Engineer: I'm working on a 73-residue minibinder against a DUF3846 domain-containing protein from Oscillospiraceae. Here are the two chains.
Target sequence: MSTREKREQRKTQKARFVAMYPGLSHDEIIEECLKELKHHFEVGPEVALISAEKGVQCVPFDESLQKKFPYFEGTYEVFDVPHTDFQIRYQPEQILAASGRKILTGTAFLCRRENERCLMLPSRYEKVDVEDFIREHLFFYDDAEMRHVGVALSEVA
Starting design, the first parent sequence: SLEEYFERKKKNIIDDLLRELRDEMRQVVKDAGVDPGSVPSVDILNKFREVFDRVMGKGYRLMAEYYKEKANN

Predicted complex (target, then binder):
């Protein structure tokens, strides 16, 4: 990401946060942030998932999801999605090496690249950018009489 | 009971996160030397965002551990 692109991204993020609290005092903003955090984790947090078949999905992070995707305690690898603020976190066993390419199979986490903000959900417009990447990199393959689709991440070295 | 154990653990995680967020955001205001009743500058709002984002990320990590433990029981 270029220096100009990084600067524009920071401006957009600043505008979003400022727009959430128009005219509120420091104390009022603190209370709103506390309410948001409490509600978010009491109701059940959401996370962003990515797959070739379903694109970007925001889903509750509950017991069932944790059993399938223990991404915070297991081994994972990272792929930075070009021209976006996001990275894909996937397990090494999800990679198929085919036709000189590294193919992501199944479902993985979609996270923000920088800071501890990795689980903040994408906006509607950010989802479009990531899903454009997916559509441009679809890879179809066969496994046990079934046709599958993955995401070509890069060339195998 | 096991159900009471997990309910208490979830509440404790959330309460700890709330305390951390409040303390750190209040510290930003204190360090800036401004009136808490005034409207923040953009610089302070950015610091608030950074704290909020960090504590939210910590919350997701702790809740992932919580759900893993709960699923194993």
């Amino acid at each position: 990401m270029s220096t100009r692109e990084k600067r524009e991204q920071r401006k957009t993020q600043k505008a979003r946060f400022v727009a959430m609290y128009p005219g509120l005092s420091h104390d009022e903003i603190i209370e709103e942030c506390l309410k948001e955090l409490k509600h978010h984790f009491e109701v059940g947090p959401e996370v962003a998932l990515i797959s070739a078949e379903k694109g970007v999905q925001c889903v509750p992070f509950d017991e069932s999801l944790q059993k399938k995707f223990p991404y915070f305690e297991g081994t994972y690898e990272v792929f930075d999605v070009p021209h976006t603020d996001f990275q894909i976190r996937y397990q090494p066993e999800q990679i198929l090496a085919a036709s000189g390419r590294k193919i992501l199979t199944g479902t993985a986490f979609l996270c923000r690249r920088e800071n501890e903000r990795c689980l903040m959900l994408p906006s509607r417009y950010e989802k479009v950018d990531v899903e454009d990447f997916i559509r441009e990199h679809l890879f179809f393959y066969d496994d046990a009489e079934m046709r599958h689709v993955g995401v070509a991440l890069s060339e195998v070295a | 009971s096991l159900e009471e154990y997990f309910e208490r653990k979830k509440k404790n995680i959330i309460d700890d996160l709330l305390r951390e967020l409040r303390d750190e955001m209040r510290q930003v205001v204190k360090d800036a030397g401004v009136d808490p009743g005034s409207v923040p500058s953009v610089d302070i709002l950015n610091k608030f965002r950074e704290v909020f984002d960090r504590v939210m990320g910590k919350g997701y990590r702790l809740m992932a551990e919580y759900y893993k433990e709960k699923a194993n029981n």
How does it sit on the target?

Analyst: It's modelled as two helices joined by a loop, resting mainly on the target helix that runs from H26 to F41. On the binder's first helix, L17, L18, L21 and M25 line up against the target's I30, C33, L34, L37 and F41. The connecting loop, D35 to P40, gathers around target H26. On the second helix, F48, F52 and M56 cover more of the same groove, while L45, N46 and R49 reach the target's K14, F17 and V18. Polar contacts ring the edge, such as binder R22 with target E31. Structures and effects alike come from a prediction model's view of the interface, and no experiment has confirmed them.

Engineer: And how does the parent sequence change as we go?

Analyst: Mutations predicted to improve binding are carried into it. Otherwise it stays as it was.

Engineer: Start in the loop with S38->I and V39->M. The backbone of S38 hydrogen-bonds with target H26, and V39 only grazes the target's G23, L24, S25 and H26. Is this variant worse at binding than the parent sequence?

Analyst: No, the two are predicted to be comparable, so the parent sequence stays. I38 keeps the backbone hydrogen bonds to target H26, and M39 now rests on target G23. Position 38 probably tolerates the swap because its backbone does the work.

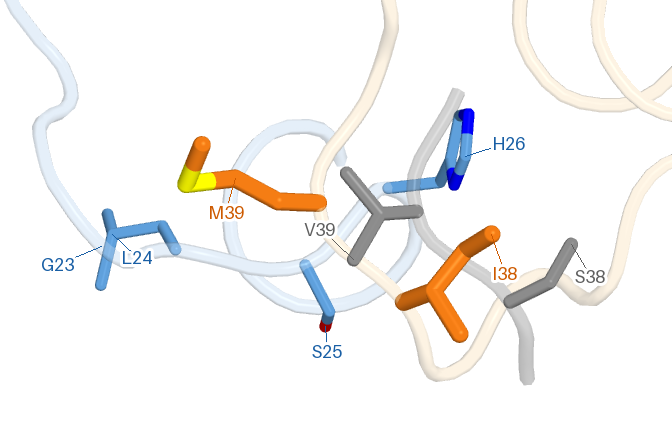
Close-up of S38->I and V39->M near target residues G23, L24, S25 and H26, with the old side chains gray, the new ones orange and the target's residues blue. These views use one predicted model apiece and draw its polar contacts as dashes; only those that persist from model to model count as bonds in the text.

Engineer: Next, P36->V with R61->Y. P36 pairs through its backbone with target H26 and D27, and R61, on the second helix, forms a salt bridge with target E116. I'm deciding whether to order this one. Does it bind better or worse?

Analyst: Neither; predicted binding is about the same, and the parent sequence is unchanged. V36 keeps the backbone pairing and adds a contact with target D27. Y61 has no lasting contact with the target, so the lost salt bridge seems to matter little, perhaps because it lies at the rim.

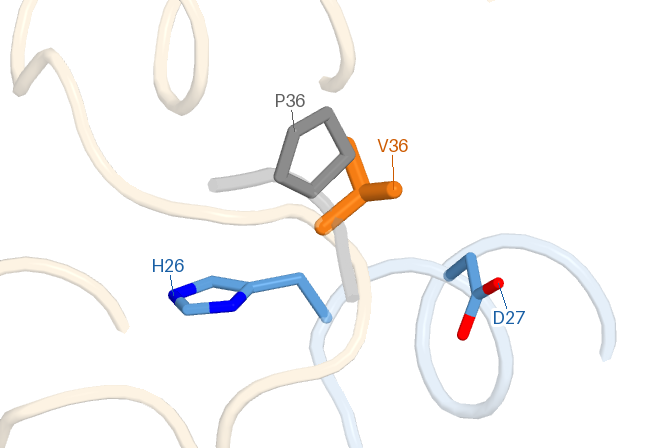
Close-up of P36->V beside target residues H26 and D27.

Engineer: Now S38->H and R49->L. S38 has those backbone bonds to target H26, while R49 lies against target F17 with the like-charged target R117 nearby. Does the pair tend to improve or spoil binding?

Analyst: It seems to do neither, by prediction, and nothing is carried forward. H38 holds the same backbone bonds. L49 touches target K14, F17 and Y125, so a greasy side chain fits here, but the extra contacts bring no visible gain.

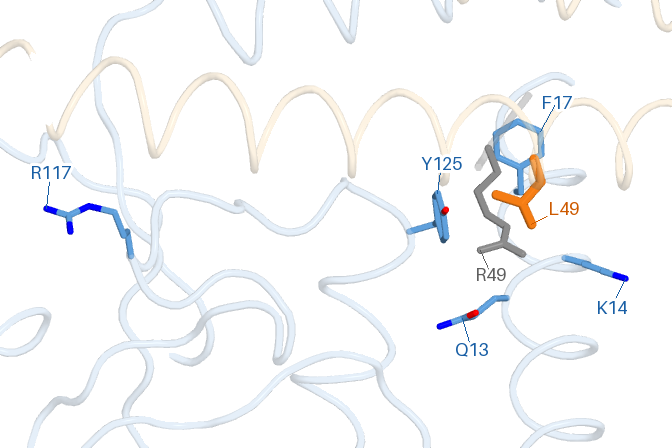
Close-up of R49->L with target residues Q13, K14, F17, R117 and Y125.

Engineer: Then L21->R and R61->V. L21 sits in the middle of the first helix's contact face, against target C33, L34 and L37, and R61 bridges to target E116. Does this strengthen or weaken the complex?

Analyst: It's predicted to weaken it, so the parent sequence stays. R21 still touches all three target residues, and its side chain hydrogen-bonds to the backbone of C33, but binder M56 loses its contact with target L37. The likely reason is a charge placed among nonpolar neighbors. R61->V also removes a salt bridge, so the blame can't be assigned with certainty.

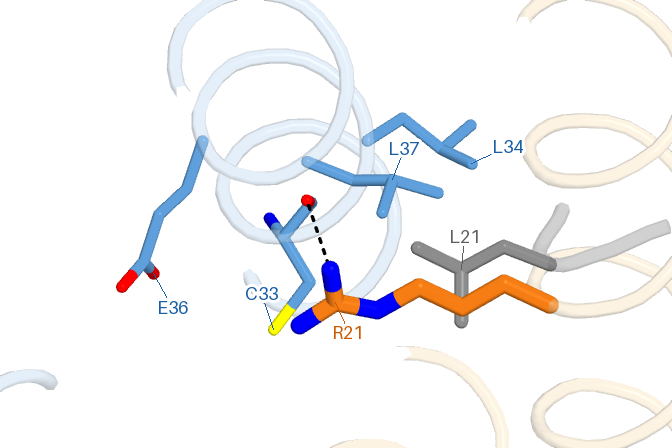
Close-up of L21->R with target residues C33, L34, E36 and L37.

Engineer: Take I44->T and N46->L, both near the start of the second helix. I44 rests on target H26 and N46 on target K14. Judge the variant: does binding drop?

Analyst: No, it's predicted to hold steady, with no change to the parent sequence. T44 merely brushes target H26, and L46 stays on target K14. Nearby, binder V42 picks up target V18 while F48 lets go of F17. Those small gains and losses may offset each other.

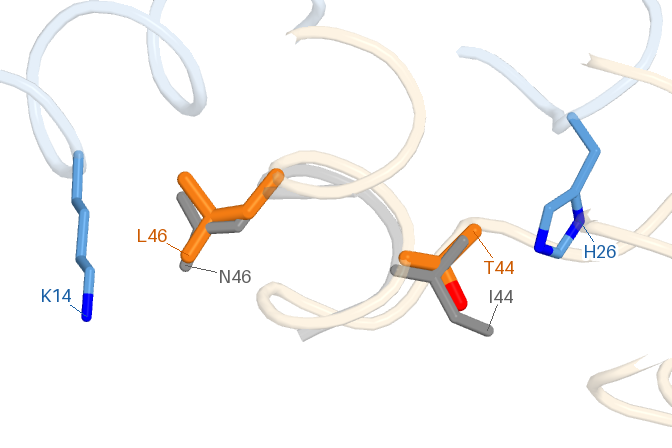
Close-up of I44->T and N46->L with target residues K14 and H26.

Engineer: R22->H with S38->A. R22 forms a salt bridge with target E31 and lies on L34, and S38 again offers its backbone to target H26. True or false: this variant binds less tightly than the parent sequence.

Analyst: False; predicted binding is roughly equal, and the parent sequence stands. H22 keeps L34 but not the salt bridge, while binder R26 forms a new one with target D27. That replacement charge pair may cover the loss. A38 keeps both kinds of backbone bond.

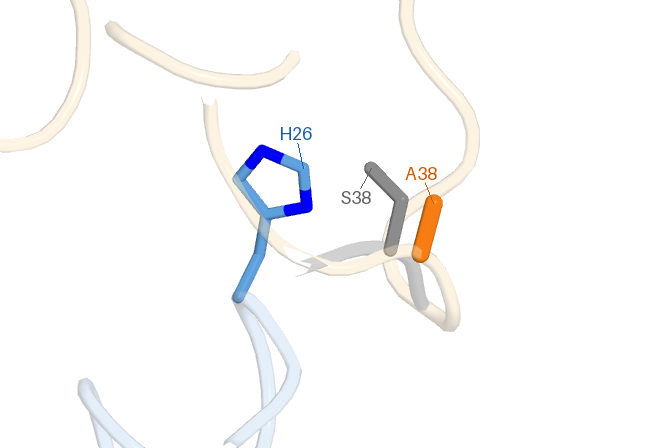
Close-up of S38->A beside target residue H26.

Engineer: What about two acids on the second helix, L45->E and R49->E? L45 touches target V18, and R49 touches target F17 near R117. Is the variant worse than the parent sequence?

Analyst: No, they're predicted to be on a par, so neither mutation is kept. E45 and E49 still touch V18 and F17, respectively, though the binder's pose shifts and N46 loses target K14. Acids might suit the basic K14 and R117 nearby, but no salt bridge appears, so the contacts don't really explain the tie.

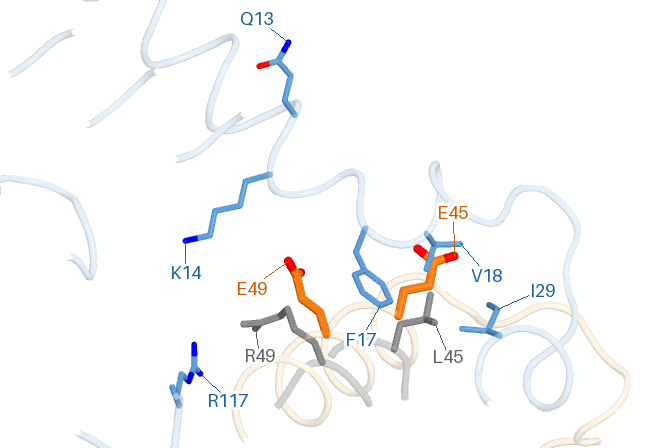
Close-up of L45->E and R49->E with target residues Q13, K14, F17, V18, I29 and R117.

Engineer: R49->L again, this time with K70->S. R49 is on target F17 as before, and K70, near the binder's end, grazes target E63. Would it bind better or worse if I ordered it?

Analyst: Neither, by prediction; it's about the same, and the parent sequence holds. L49 touches target K14 and F17, much as before. S70 has no lasting contact, and since K70 had little to lose, that fits.

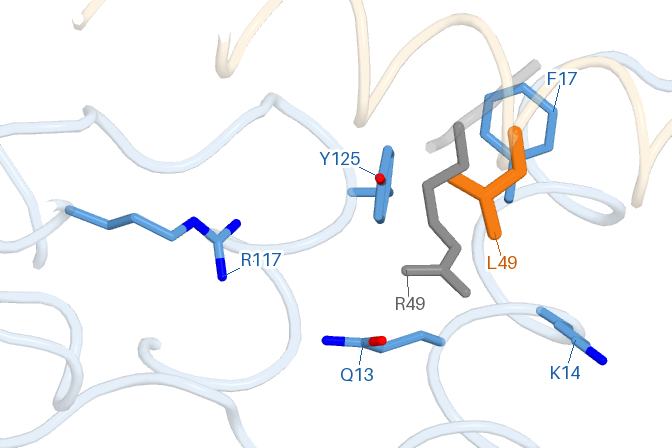
Close-up of R49->L with target residues Q13, K14, F17, R117 and Y125.

Engineer: Now R22->M and F48->L. R22 has its salt bridge to target E31 and its contact with L34. F48 is a big aromatic against target F17, H26, I29 and I30. Does this improve or spoil binding?

Analyst: Neither, as far as the prediction shows, so the parent sequence stays. M22 keeps target L34, but L48 only skims F17 and I29. I'd expect the smaller side chain to cost something, and the contacts don't say why it doesn't.

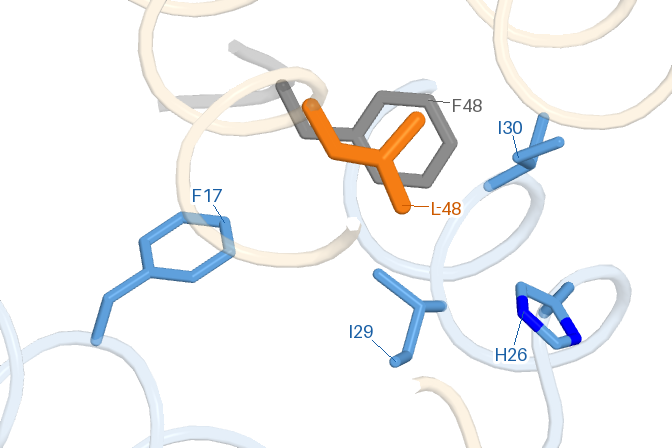
Close-up of F48->L with target residues F17, H26, I29 and I30.

Engineer: A64->P and A71->V, late in the second helix. A64 has no lasting target contact, and A71 just grazes target E63. Does the pair strengthen or weaken the complex?

Analyst: It does neither in the prediction, and the parent sequence is unchanged. Neither P64 nor V71 makes a lasting contact, which fits positions outside the main interface. Proline often disturbs helices, though, so this tie says little about whether the binder would fold as well.

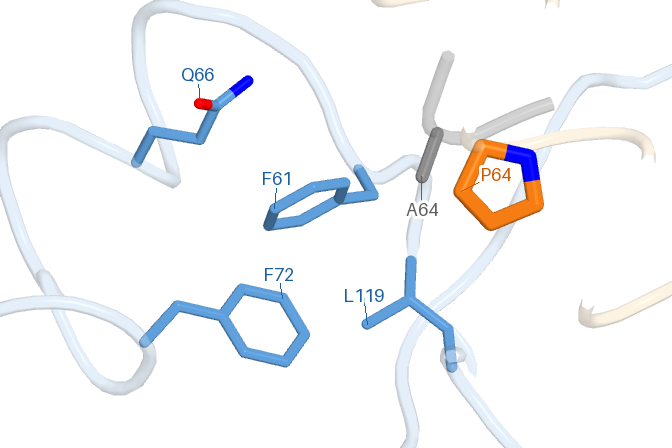
Close-up of A64->P with target residues F61, Q66, F72 and L119.

Engineer: R22->N with P40->A. R22 again has target E31 and L34, and P40, in the loop, covers target S25, H26 and I29. Does binding drop?

Analyst: No, it's expected to hold steady, and the parent sequence stays. N22 keeps L34. A40 keeps only H26 of its old contacts but gains a backbone hydrogen bond with target L24. Binder R26 also reaches I30 and forms a salt bridge with D27, so new contacts may make up for the lost ones.

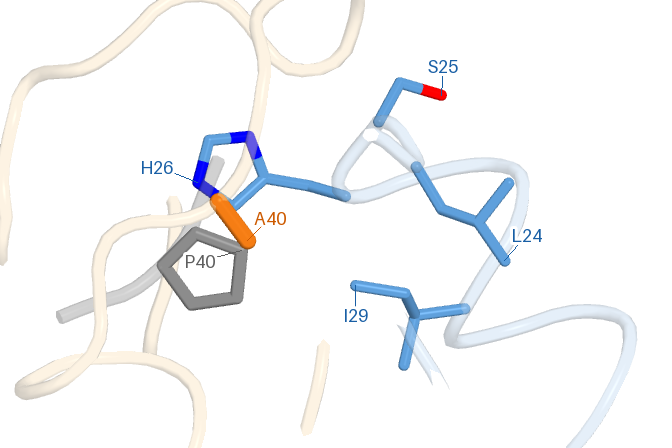
Close-up of P40->A with target residues L24, S25, H26 and I29.

Engineer: V29->I and E65->R. V29, near the end of the first helix, rests on target H26, while E65 has no lasting contact. True or false: this one binds less tightly.

Analyst: False; the two are predicted to be about equal, so no change is carried forward. I29 rests on H26 just as valine did, and R65 still touches nothing. The interface is essentially the same, which fits the result.

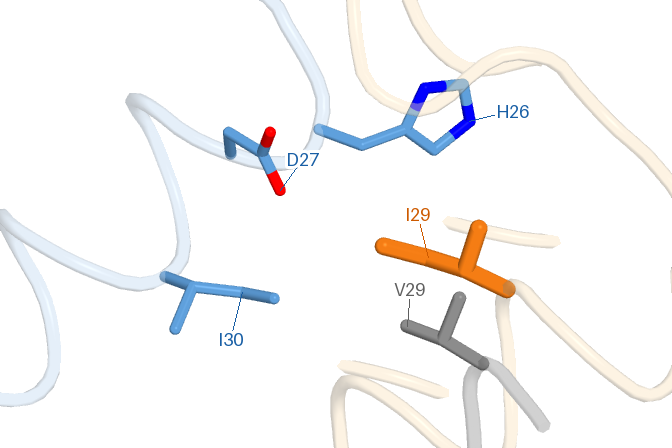
Close-up of V29->I with target residues H26, D27 and I30.

Engineer: L17->Q and P36->A. L17 lies against target L37 and F41, and P36 pairs through its backbone with H26 and D27. Is this variant worse than the parent sequence?

Analyst: No, it's predicted to be better, so Q17 and A36 both join the parent sequence. Q17 keeps L37 but lets go of F41, and A36 keeps the backbone pairing. Elsewhere, binder F52 gains target S123 and Y60 gains L121. Those extra contacts may help, but the data can't say which mutation brings them.

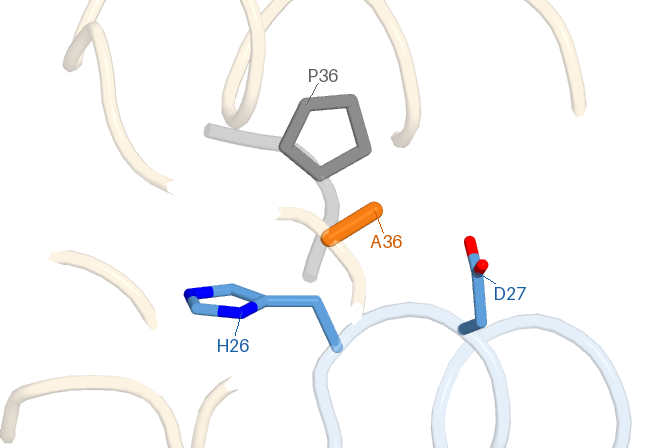
Close-up of P36->A beside target residues H26 and D27.

Engineer: From that new parent sequence, try Q17->F and M25->L. Q17 touches target L37, and M25 touches I30 and C33. If I ordered it, would it bind better or worse?

Analyst: Worse; binding is predicted to drop, so Q17 and M25 stay. F17 regains target F41 alongside L37, but L25 loses C33. Binder F52 also loses S123, and D53 loses a hydrogen bond to Y125. Those losses probably outweigh the added aromatic contact, though the two mutations can't be separated.

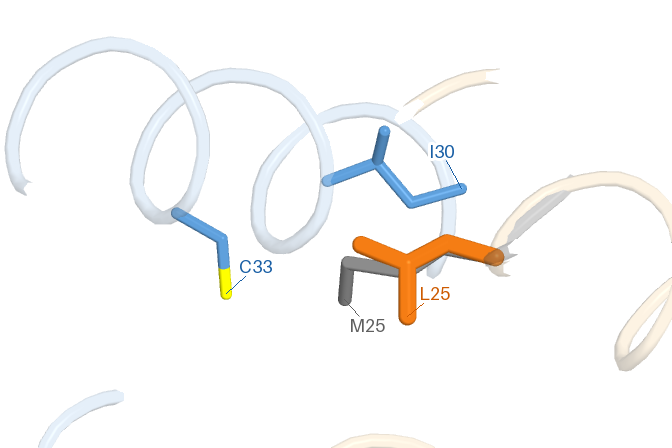
Close-up of M25->L with target residues I30 and C33, the old binder laid onto the new pose.

Engineer: R49->K with M63->Q. In the current parent sequence, R49 touches target K14, F17 and Y125, and M63 touches F41. Does the pair improve or spoil binding?

Analyst: It's predicted to improve it by a large margin, so K49 and Q63 are carried forward. K49 adds target Q13 and a hydrogen bond to Y125. The side chain of Q63 hydrogen-bonds to the backbone of H40 and stays on F41, and binder F52 gains F17. The likely reason is that both new residues add polar bonds without giving up their contacts, but their shares can't be split.

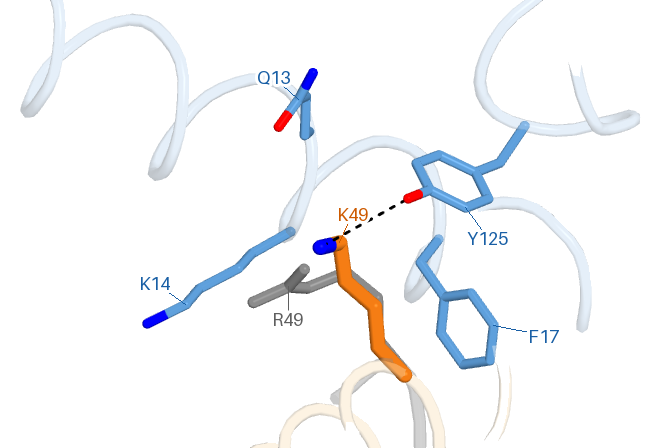
Close-up of R49->K with target residues Q13, K14, F17 and Y125.

Engineer: On the first helix, L18->K and R26->E. L18 nestles among target L34, L37 and K38, and R26 barely meets I30. Does this strengthen or weaken the complex?

Analyst: It's predicted to weaken it greatly, so the parent sequence stays. K18 holds on to L34 alone, and E26 is as marginal as R26 was. A charged lysine suits this greasy spot poorly, with the like-charged target K38 close by. The acid at 26, near target D27, may hurt too.

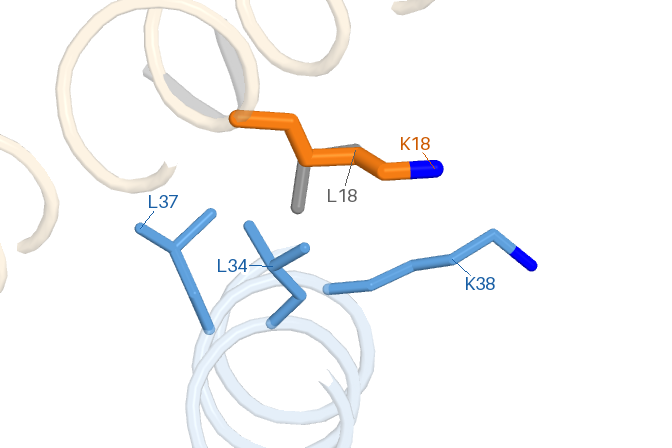
Close-up of L18->K with target residues L34, L37 and K38.

Engineer: K10->W and F48->L. The side chain of K10 hydrogen-bonds to the backbone of target E42, and F48 covers F17, H26, I29 and I30. Does binding drop?

Analyst: Yes, it's predicted to drop, and both originals stay. W10 moves over to F41, touching it and bonding to its backbone. L48 only skims F17 and I29, and binder Y67 loses G44. Lost aromatic contact at 48 is a plausible cause, but the same mutation came out even earlier beside R22->M, so K10->W or the changed background may matter as well.

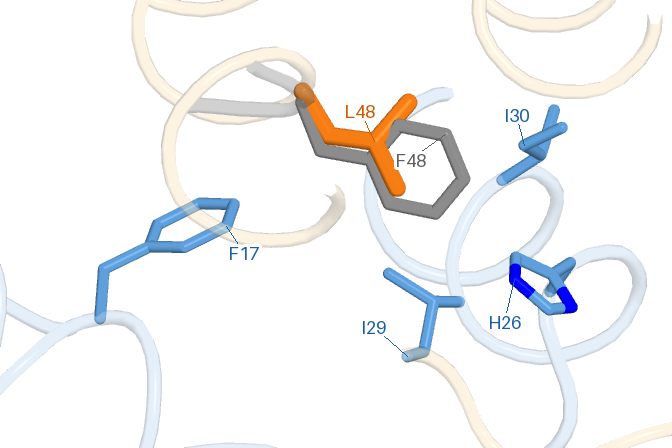
Close-up of F48->L with target residues F17, H26, I29 and I30.

Engineer: V39->L with K49->N. V39 grazes target G23, L24, S25 and H26. K49 touches Q13, K14, F17 and Y125 and hydrogen-bonds to Y125. True or false: this variant binds less tightly.

Analyst: True; it's predicted to bind far less tightly, so V39 and K49 remain. L39 settles on G23 and L24, but N49 keeps only F17, and binder D53 also loses Y125. New salt bridges, E50 with target K14 and D53 with R117, don't make up for it. Asparagine is probably too short to replace lysine here, though V39->L came along with it.

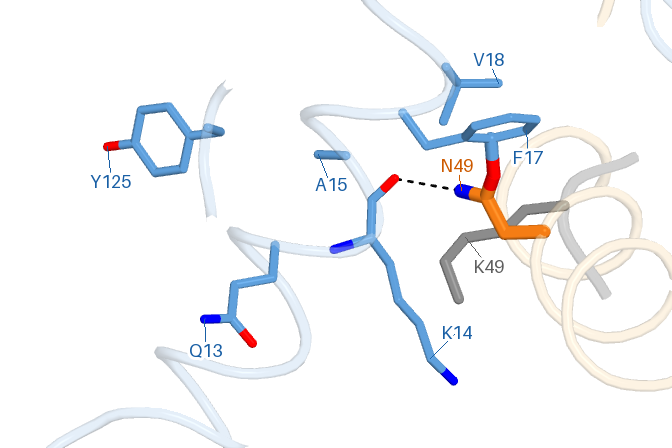
Close-up of K49->N with target residues Q13, K14, A15, F17, V18 and Y125.

Engineer: So which design comes out best overall?

Analyst: The current parent sequence, which is the start plus L17->Q, P36->A, R49->K and M63->Q. It's predicted to bind far better than the starting design, with a confidently modelled interface.
Best design: SLEEYFERKKKNIIDDQLRELRDEMRQVVKDAGVDAGSVPSVDILNKFKEVFDRVMGKGYRLQAEYYKEKANN

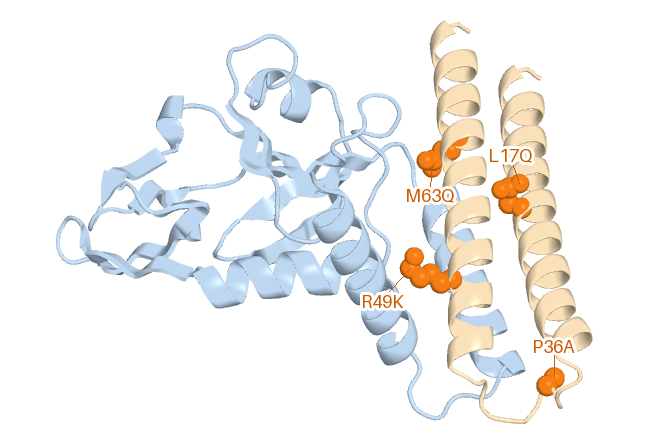
The whole final complex, with the target pale blue, the binder pale orange and the side chains that differ from the start shown as orange spheres.

Engineer: What does this target want from a binder, then?

Analyst: The predictions favor a nonpolar stripe on the first helix, with L18, L21 and M25 facing target I30, C33, L34 and L37. Avoid charge at 18 and 21, where both variants carrying one fall. Position 17 can be polar: glutamine is in the best design, and phenylalanine is in a variant that loses ground.

In the loop, the backbone around target H26 matters more than the side chains. Position 38 accepts isoleucine, histidine or alanine, and 36 accepts valine or alanine, all with their backbone bonds intact.

On the second helix, keep an aromatic at 48 as the cautious choice, since leucine gives one tie and one drop. At 49, favor a long side chain that can reach target F17 and also bond to Y125, as lysine does. Leucine and glutamate merely matched arginine there, and asparagine appears in a steep loss. Glutamine at 63 looks useful for its bond to the backbone of H40, though it was only tested alongside lysine at 49.

Salt bridges at the rim look like a poor place to invest. Position 22 gives up its bridge to target E31 three times without a predicted penalty, and new bridges don't rescue the asparagine variant. Because every variant pairs two mutations, testing them singly would be the way to settle who deserves the credit.